Substitutions in an 88-residue minibinder against an HNH endonuclease

The target was an HNH endonuclease, one of a family of enzymes that cut nucleic acids; the sequence used may be one domain of it. Its sequence was: MEDGRLMKSERRLIVQLIPETAWYNNLRNAVKKSEWDKIRKKCYREANYTCEVCGGKGSKHPVECHELYTFEDGVIRLVGLIALCPDCHTSVHPGLANIRGKYAQAVNQLAKVNKITKGMAEAYYRDCFAEWRELSKVPEWKTDFSWIEGYLDG
The binder was a minibinder of 88 residues, and the design that served as the first incumbent was: MSFDRVRLEVYYYAFRESSGFIRRRGAGPLVRFFRKYERDVDAFVRALDRDPEIYREASRFFARLFRTPEFRAFLRRNPFLLFALSSL

The predicted pose of the binder on its target:
């Protein structure tokens, strides 16, 4: 990985929804809990326990580890990990945020952090869901989790 | 699977919203686990984080359930749950 840690001022919150035809073939089913525990703790340390997008921290848990993927040419590729404070992590999971009754909070955080209006944040979520529908038309996805290989060795 | 709070909560709400389907198609240990913690998301998340086999059972259970036409129809009526499950 050449540089997976962009400067804070250049980072934005990105919502990624795993296509319906691939959501059973994710990283969490590929690694043991003990391996994931080591991975997320390294992610926290490398971020100095600080949100890599907004620079904030949660009160109980400073940050959570969030996976970054690309979805191209029928391949789901893990391309990074990023530490996010709980508020930012909620804003990149709008489905869960809504079920919790926290959709307005998620919209507000996304708008604030990405420096867009609340209307633009809601439009972005709609665009993400529309993209998900298009990607879900692909009948089968291959996975490439090779990015995680050697992550704990470095 | 990260066993981070967000993903574990998705399974909590998925079980809660799918209770009718769970009763008809649930695995014994998984159903007992959900019932033990069904009113306490914090306890559910902590317990699920300690038990990766139950986490994998939940993944397999929802994979099977998602293949049924009636559950797909249920998800179409509950799009935010569908999208939450898509972030796993």
């Amino acid at each position: 990985m050449e540089d997976g840690r962009l400067m804070k001022s250049e980072r934005r919150l990105i919502v990624q929804l795993i296509p319906e035809t691939a959501w059973y073939n994710n990283l969490r089913n590929a690694v043991k809990k003990s391996e994931w525990d080591k991975i997320r703790k390294k992610c926290y340390r490398e971020a100095n326990y600080t949100c890599e997008v907004c620079g904030g921290k949660g009160s109980k848990h400073p940050v959570e580890c969030h996976e970054l993927y690309t979805f191209e040419d029928g391949v789901i590729r893990l391309v990074g990990l990023i530490a996010l404070c709980p508020d930012c992590h909620t804003s990149v999971h709008p489905g869960l945020a809504n079920i919790r009754g926290k959709y307005a909070q998620a919209v507000n955080q996304l708008a604030k952090v990405n420096k867009i209006t609340k209307g633009m944040a809601e439009a972005y979520y709609r665009d993400c869901f529309a993209e998900w529908r298009e990607l879900s038309k692909v009948p089968e996805w291959k996975t490439d989790f090779s990015w995680i290989e050697g992550y704990l060795d470095g | 699977m990260s066993f981070d709070r967000v993903r574990l909560e998705v399974y909590y709400y998925a079980f809660r919203e799918s209770s009718g389907f769970i009763r008809r198609r649930g695995a014994g240990p998984l159903v007992r686990f959900f019932r033990k913690y069904e009113r306490d998301v914090d306890a559910f998340v902590r317990a699920l984080d300690r038990d990766p086999e139950i986490y994998r059972e939940a993944s397999r259970f929802f994979a099977r359930l998602f293949r049924t036409p009636e559950f797909r129809a249920f998800l179409r009526r509950n799009p935010f749950l569908l999208f939450a499950l898509s972030s796993l």

Everything reported here about structure or binding was computed, not measured, so whether any of these designs binds in reality is unknown.

The modelled site on the target mixed greasy and charged surface. Leu17, Ile18, Trp23, Leu96, Ile99, Phe129 and Trp132 supplied most of the nonpolar area. Around them lay basic residues, among them Arg28, Lys33, Arg40 and Arg100, and a few acidic ones, including Glu20, Glu64 and Glu67. The binder met this surface mainly with three helices. Helix 1 ran along Leu96 and Arg100, helix 4 faced Trp23, Arg28 and Lys33, and helix 6, near the end of the chain, lay among Trp23, His93, Ile99, Phe129 and Trp132. In each trial a single binder residue was changed in the incumbent, and the result was compared with that incumbent.

Trial 1 was the substitution Phe66 to Thr, in helix 4. The binder's Phe66 had packed against the target's Glu20 and Trp23. By the score the variant was level with the incumbent, which was kept. Thr66 made no steady contact with the target, and the whole modelled pose shifted. Phe3 and Arg7 of the binder now reached Tyr24 and Val10 reached Ile99, while Val6 lost His89 and His93 and Arg7 lost its salt bridge with Glu67. The new contacts elsewhere may have offset the lost aromatic ring.

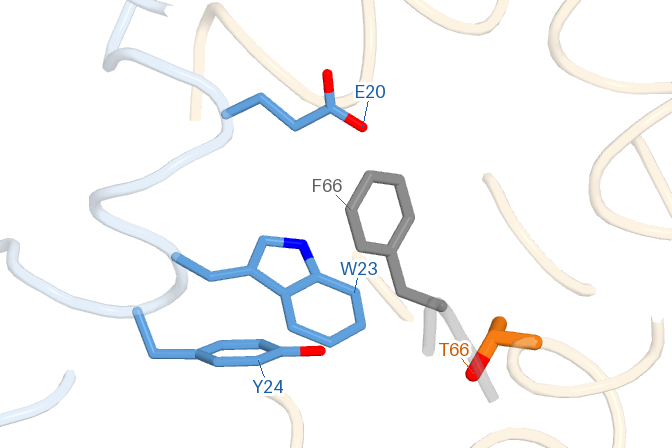
Close-up of Phe66 to Thr, with the old side chain in gray, the new one in orange and the target's Glu20, Trp23 and Tyr24 in blue. Each close-up shows one of several predicted models, with close polar atoms joined by dashes; the description keeps to bonds found in a majority of the models.

Trial 2 was Glu9 to Leu, in helix 1. Glu9 had done two jobs, packing on the target's Leu96 and forming a salt bridge with its Arg100. The variant was far inferior by the score, and the incumbent stayed. The model gave no reliable placement for the complex, so no new contacts could be read. Leucine could in principle still suit Leu96, but it has no charge to pair with Arg100, which probably accounts for at least part of the loss.

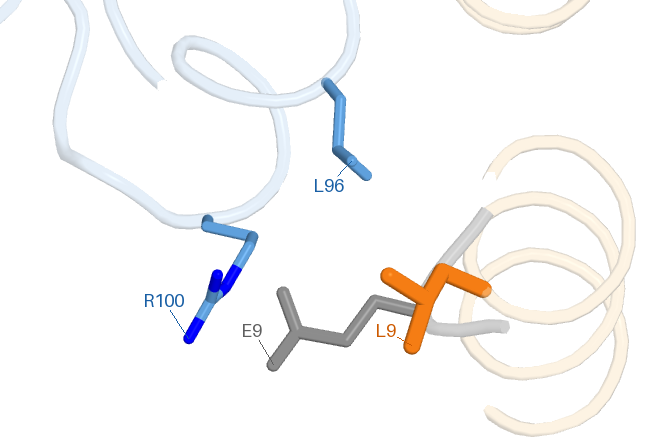
Close-up of Glu9 to Leu, with the target's Leu96 and Arg100.

Trial 3 was Ser87 to Thr, near the end of helix 6. Ser87 had hydrogen-bonded to the target's His93 and packed against it. The substitution proved inferior by the score and was not carried forward. The complex could not be placed with confidence. Threonine keeps the hydroxyl group but is bulkier, so a tight fit beside His93 is a possible reason.

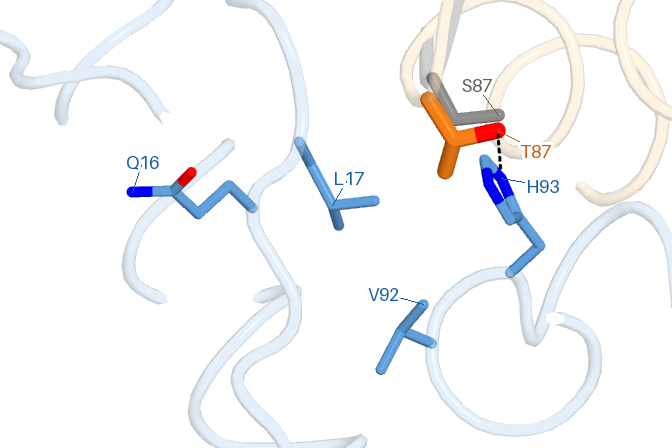
Close-up of Ser87 to Thr, with the target's Gln16, Leu17, Val92 and His93.

Trial 4 was Asp49 to Glu, in helix 3. Asp49 had sat at the edge of the interface, making only slight contact with the target's Lys33. Again the variant was inferior by the score, and the incumbent was retained. Its predicted pose was too uncertain to interpret. Both residues carry a negative charge, so the charge itself cannot be the reason; the longer side chain of glutamate may have fitted less well.

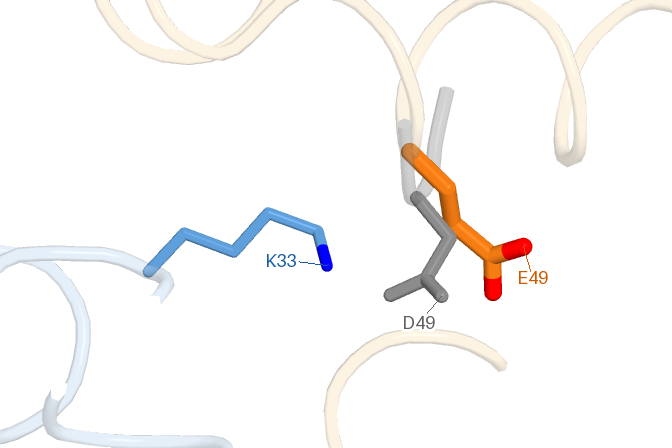
Close-up of Asp49 to Glu, with the target's Lys33.

Trial 5 was Leu88 to Asp, at the last residue of the chain. The backbone of Leu88 had hydrogen-bonded to the target's Asn26. By the score this variant was far inferior, so the incumbent did not change. No dependable pose emerged. A backbone bond does not by itself require a leucine, but the substitution replaced a greasy side chain with a charged one, which may have suited this end of the helix 6 region poorly.

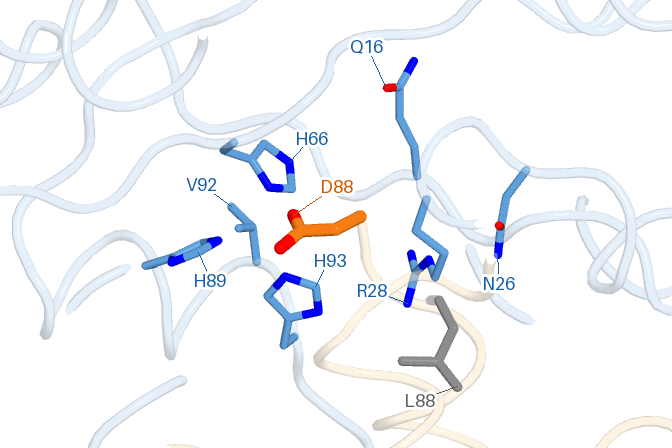
Close-up of Leu88 to Asp, the variant laid onto the earlier design's pose, with the target's Gln16, Asn26, Arg28, His66, His89, Val92 and His93.

Trial 6 returned to the same position with Leu88 to Ser, a small polar side chain without charge. The starting contact was the same backbone hydrogen bond to Asn26. The variant was inferior by the score, though by less than the aspartate had been, and it was set aside. Here too the model was unsure how the partners met. Both replacements removed the nonpolar side chain, which is the likeliest shared cause; the charge of aspartate may have added to the cost.

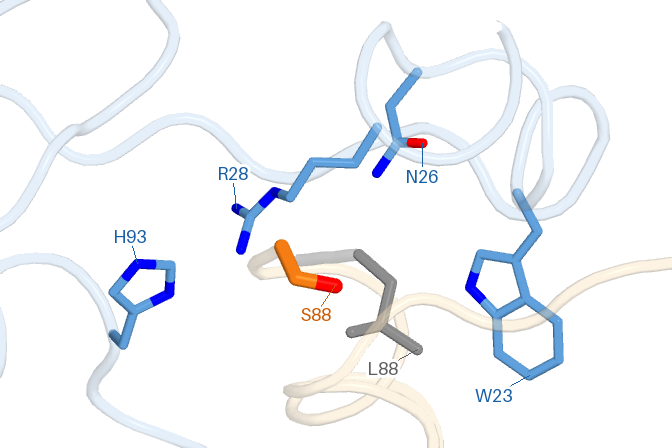
Close-up of Leu88 to Ser, with the target's Trp23, Asn26, Arg28 and His93.

Trial 7 was Tyr55 to Lys, in helix 4. The ring of Tyr55 had packed on the target's Arg28. The score placed the variant as inferior, and the incumbent held. The predicted complex was not well defined. Lysine brings a positive charge towards a positively charged arginine and gives up the aromatic ring, and either change could have hurt.

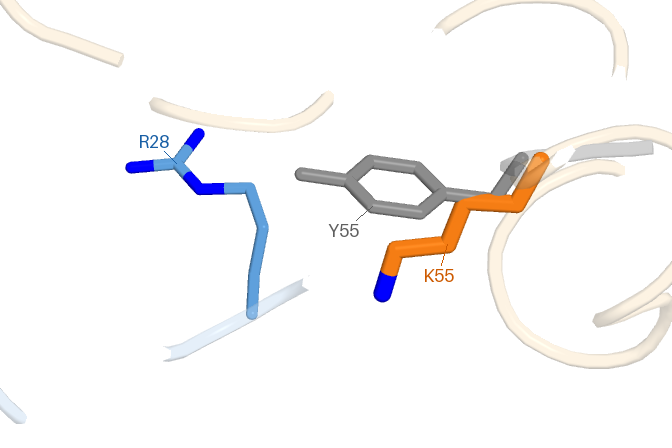
Close-up of Tyr55 to Lys, the variant laid onto the earlier design's pose, with the target's Arg28.

Trial 8 went back to position 66 with Phe66 to Tyr. In the incumbent, Phe66 still packed on the target's Glu20 and Trp23. This time the variant was inferior by the score and was dropped. Its pose could not be trusted. Tyrosine is slightly larger than phenylalanine, whereas the smaller threonine had been tolerated, so the results would fit a pocket with little room beyond the phenylalanine ring.

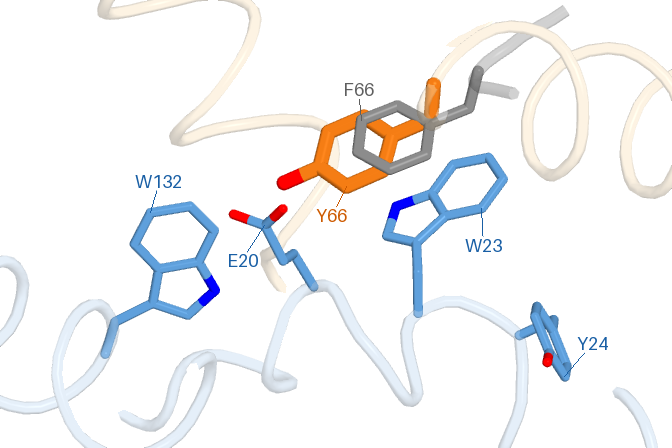
Close-up of Phe66 to Tyr, with the target's Glu20, Trp23, Tyr24 and Trp132.

Trial 9 was Arg5 to Ile, in helix 1. Arg5 had stood close to the target's Arg100, a pairing of like charges that would be expected to repel. Even so, the variant was inferior by the score, and Arg5 was kept. The model offered no confident arrangement of the complex. The one listed contact would have predicted relief, not loss, so the contacts leave this result unexplained.

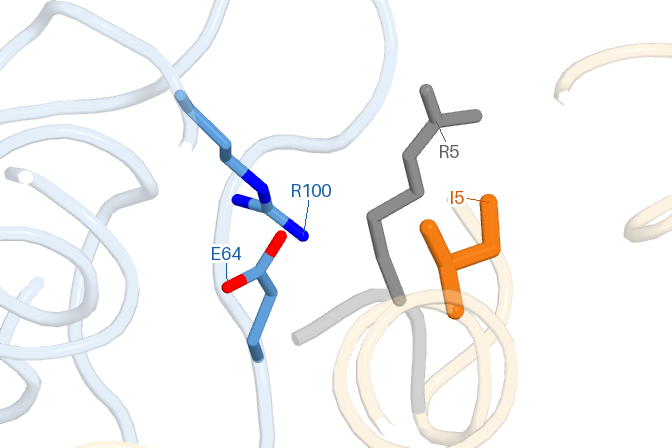
Close-up of Arg5 to Ile, with the target's Glu64 and Arg100.

Trial 10 was Pro52 to Glu, in helix 4. Pro52 had packed on the target's Lys33. The variant was superior by the score and became the new incumbent, so Glu52 was carried into the trials that followed. The side chain of Glu52 hydrogen-bonded to the backbone of Lys33. Nearby, the binder's Arg56 packed on Asn29 and hydrogen-bonded to its backbone, although it also came close to the like-charged Arg28. An acidic side chain plausibly suits this basic patch better than an uncharged proline.

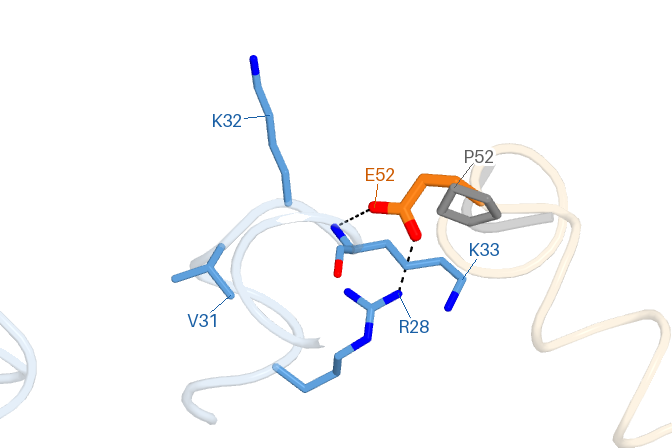
Close-up of Pro52 to Glu, with the target's Arg28, Val31, Lys32 and Lys33.

Trial 11 was Leu85 to Glu, in helix 6, made in the design carrying Glu52. Leu85 had packed on the target's Trp23. The variant fell far below the incumbent, far inferior by the score, and was discarded. The prediction did not converge on a credible pose. A charged side chain is a poor replacement for a greasy one against tryptophan, which is the probable reason.

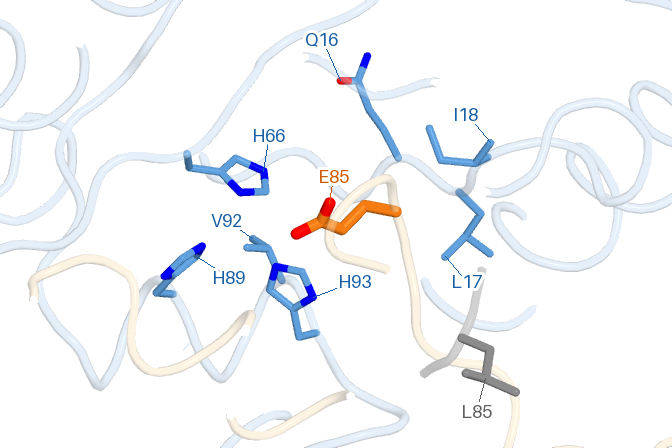
Close-up of Leu85 to Glu, the variant laid onto the earlier design's pose, with the target's Gln16, Leu17, Ile18, His66, His89, Val92 and His93.

Trial 12 was Phe83 to Asp, also in helix 6. Phe83 had packed on four target residues: Leu17, Pro94, Gly95 and Phe129. By the score the result was inferior, and Phe83 remained. Of those four contacts, Asp83 kept only the one with Phe129. Elsewhere Val6 lost His93, Glu9 lost its packing on Leu96 and Tyr55 lost a hydrogen bond to Asn29. The binder gained packing of Asp4 on Arg40 and a backbone hydrogen bond from Ser59 to Tyr24, but Arg7 moved close to the like-charged Arg28. A small charged residue probably could not replace a large aromatic one on this nonpolar surface.

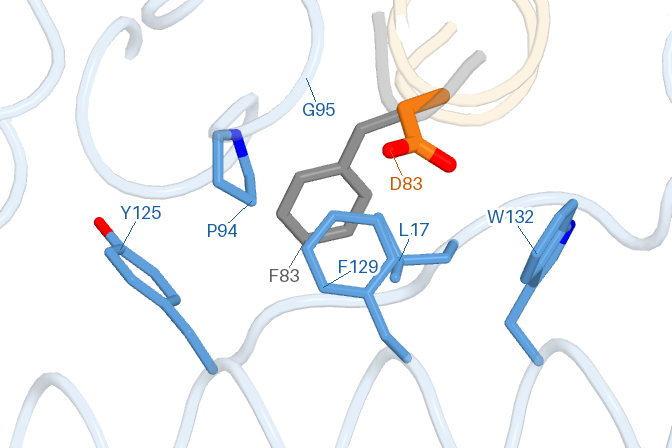
Close-up of Phe83 to Asp, with the target's Leu17, Pro94, Gly95, Tyr125, Phe129 and Trp132.

Trial 13 was Phe3 to Tyr, in the loop before helix 1. Phe3 had only grazed the target's Arg40 and Tyr44. The score showed no real difference, and the incumbent was not replaced. Tyr3 packed on Tyr44 and His61, while Phe83 lost its contact with Pro94. The local gain may have been balanced by that loss.

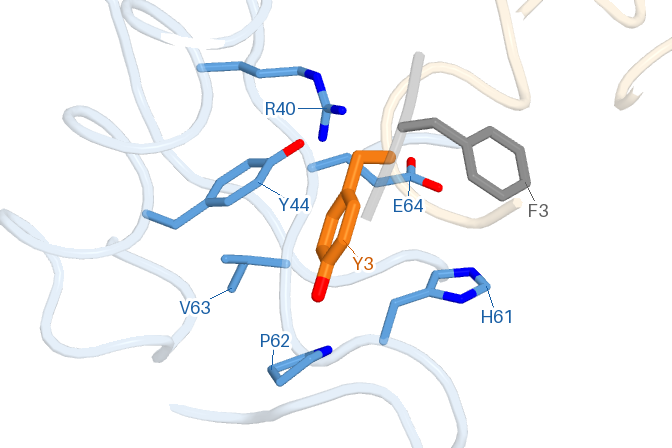
Close-up of Phe3 to Tyr, with the target's Arg40, Tyr44, His61, Pro62, Val63 and Glu64.

Trial 14 was Val6 to Ser, in helix 1. Val6 had packed on the target's His89, His93 and Leu96. The variant came out equal to the incumbent by the score, which was not enough to displace it. Ser6 exchanged that packing for a hydrogen bond to Glu64. Glu9 lost its packing on Leu96, Leu82 lost Phe129 and Phe83 lost Leu17. One polar contact seems to have made up for the lost packing, though the contacts do not show this directly.

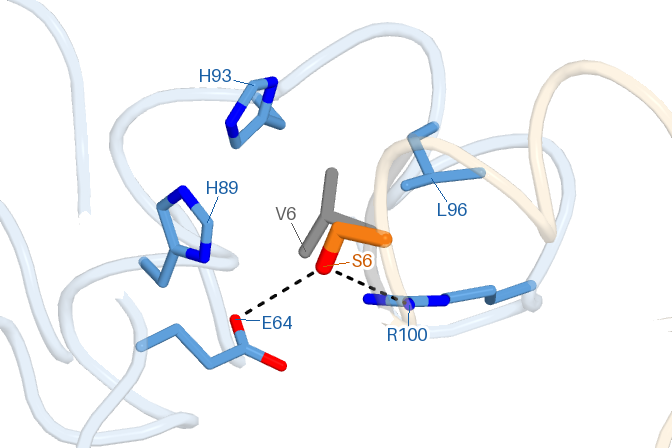
Close-up of Val6 to Ser, with the target's Glu64, His89, His93, Leu96 and Arg100.

Trial 15 was Leu81 to Ile, in helix 6. Leu81 had made only marginal contact with the target's Ile99. The variant was far inferior by the score, and Leu81 stayed. Ile81 touched Ile99 just as lightly as before. Ser87 gained a backbone hydrogen bond to His93, but Leu82 lost Phe129 and Leu88 lost its backbone bond to Asn26. Those losses may have contributed, yet the contacts do not account for so large a drop from so mild a change.

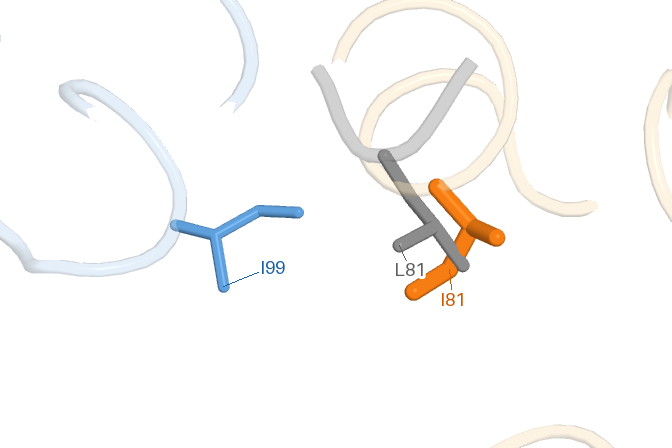
Close-up of Leu81 to Ile, with the target's Ile99.

Trial 16 was Met1 to Leu, at the first residue of the chain. Met1 had lightly touched the target's His61. The variant was far superior by the score and replaced the incumbent. Leu1 packed on Tyr49. Arg7 gained Asn26, Phe80 exchanged Asn98 for Ile99, and Phe83 gained Trp132, while Phe66 lost Glu20 and Leu82 lost Phe129. Nonpolar packing on an aromatic ring is a sensible local reason, but it seems small beside the size of the gain.

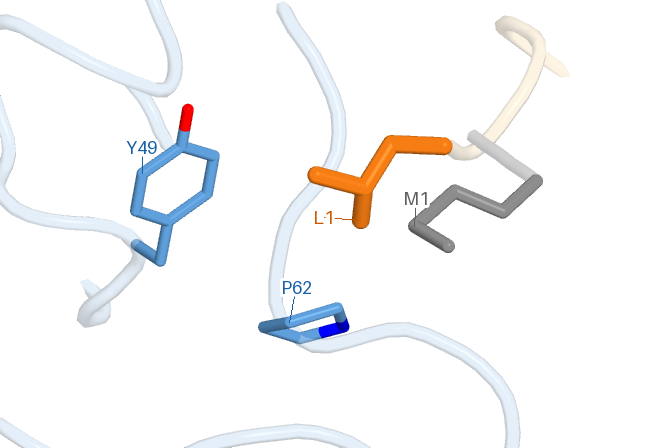
Close-up of Met1 to Leu, with the target's Tyr49 and Pro62.

The design from trial 16 was the overall best. It differed from the starting design by Pro52 to Glu and Met1 to Leu, and by the score it was far superior to that start. Its sequence was: LSFDRVRLEVYYYAFRESSGFIRRRGAGPLVRFFRKYERDVDAFVRALDRDEEIYREASRFFARLFRTPEFRAFLRRNPFLLFALSSL

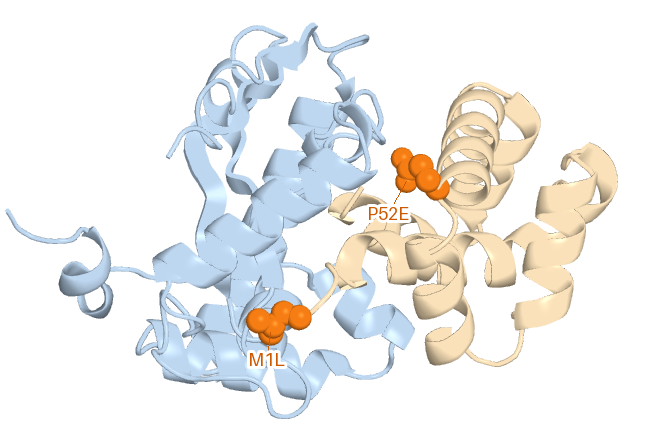
The whole final complex, with the target in pale blue, the binder in pale orange and the side chains that differ from the start as orange spheres.

Taken together, the predictions favored a binder that matched each part of this target with its own chemistry. Against Trp23, Phe129 and Trp132, they favored nonpolar side chains in helix 6: leucine at 85 and phenylalanine at 83, with acidic replacements to be avoided at both. Leucine was also favored at 88, over both serine and aspartate, and at 81, over isoleucine, though the reason at 81 was unclear. At 87, serine beside His93 was preferred to the bulkier threonine.

Near the basic residues Arg28, Lys33 and Arg100, well-placed acidic side chains were favored: Glu9 by Arg100, Glu52 by Lys33 and Arg28, and Asp49 by Lys33, where the longer glutamate did worse. Lysine at 55, facing Arg28, was best avoided. Positive charge was not ruled out everywhere, since Arg5 was preferred to isoleucine despite lying near Arg100.

Some positions were more forgiving. Phenylalanine and tyrosine ranked alike at 3, as did valine and serine at 6. Position 66 accepted phenylalanine or threonine but not tyrosine. At position 1, leucine was strongly favored over methionine, for reasons the contacts explain only in part. Other modelled contacts, such as Arg7 with Glu67 and Arg72 with Glu20, were never tested by substitution, so their importance remains an assumption.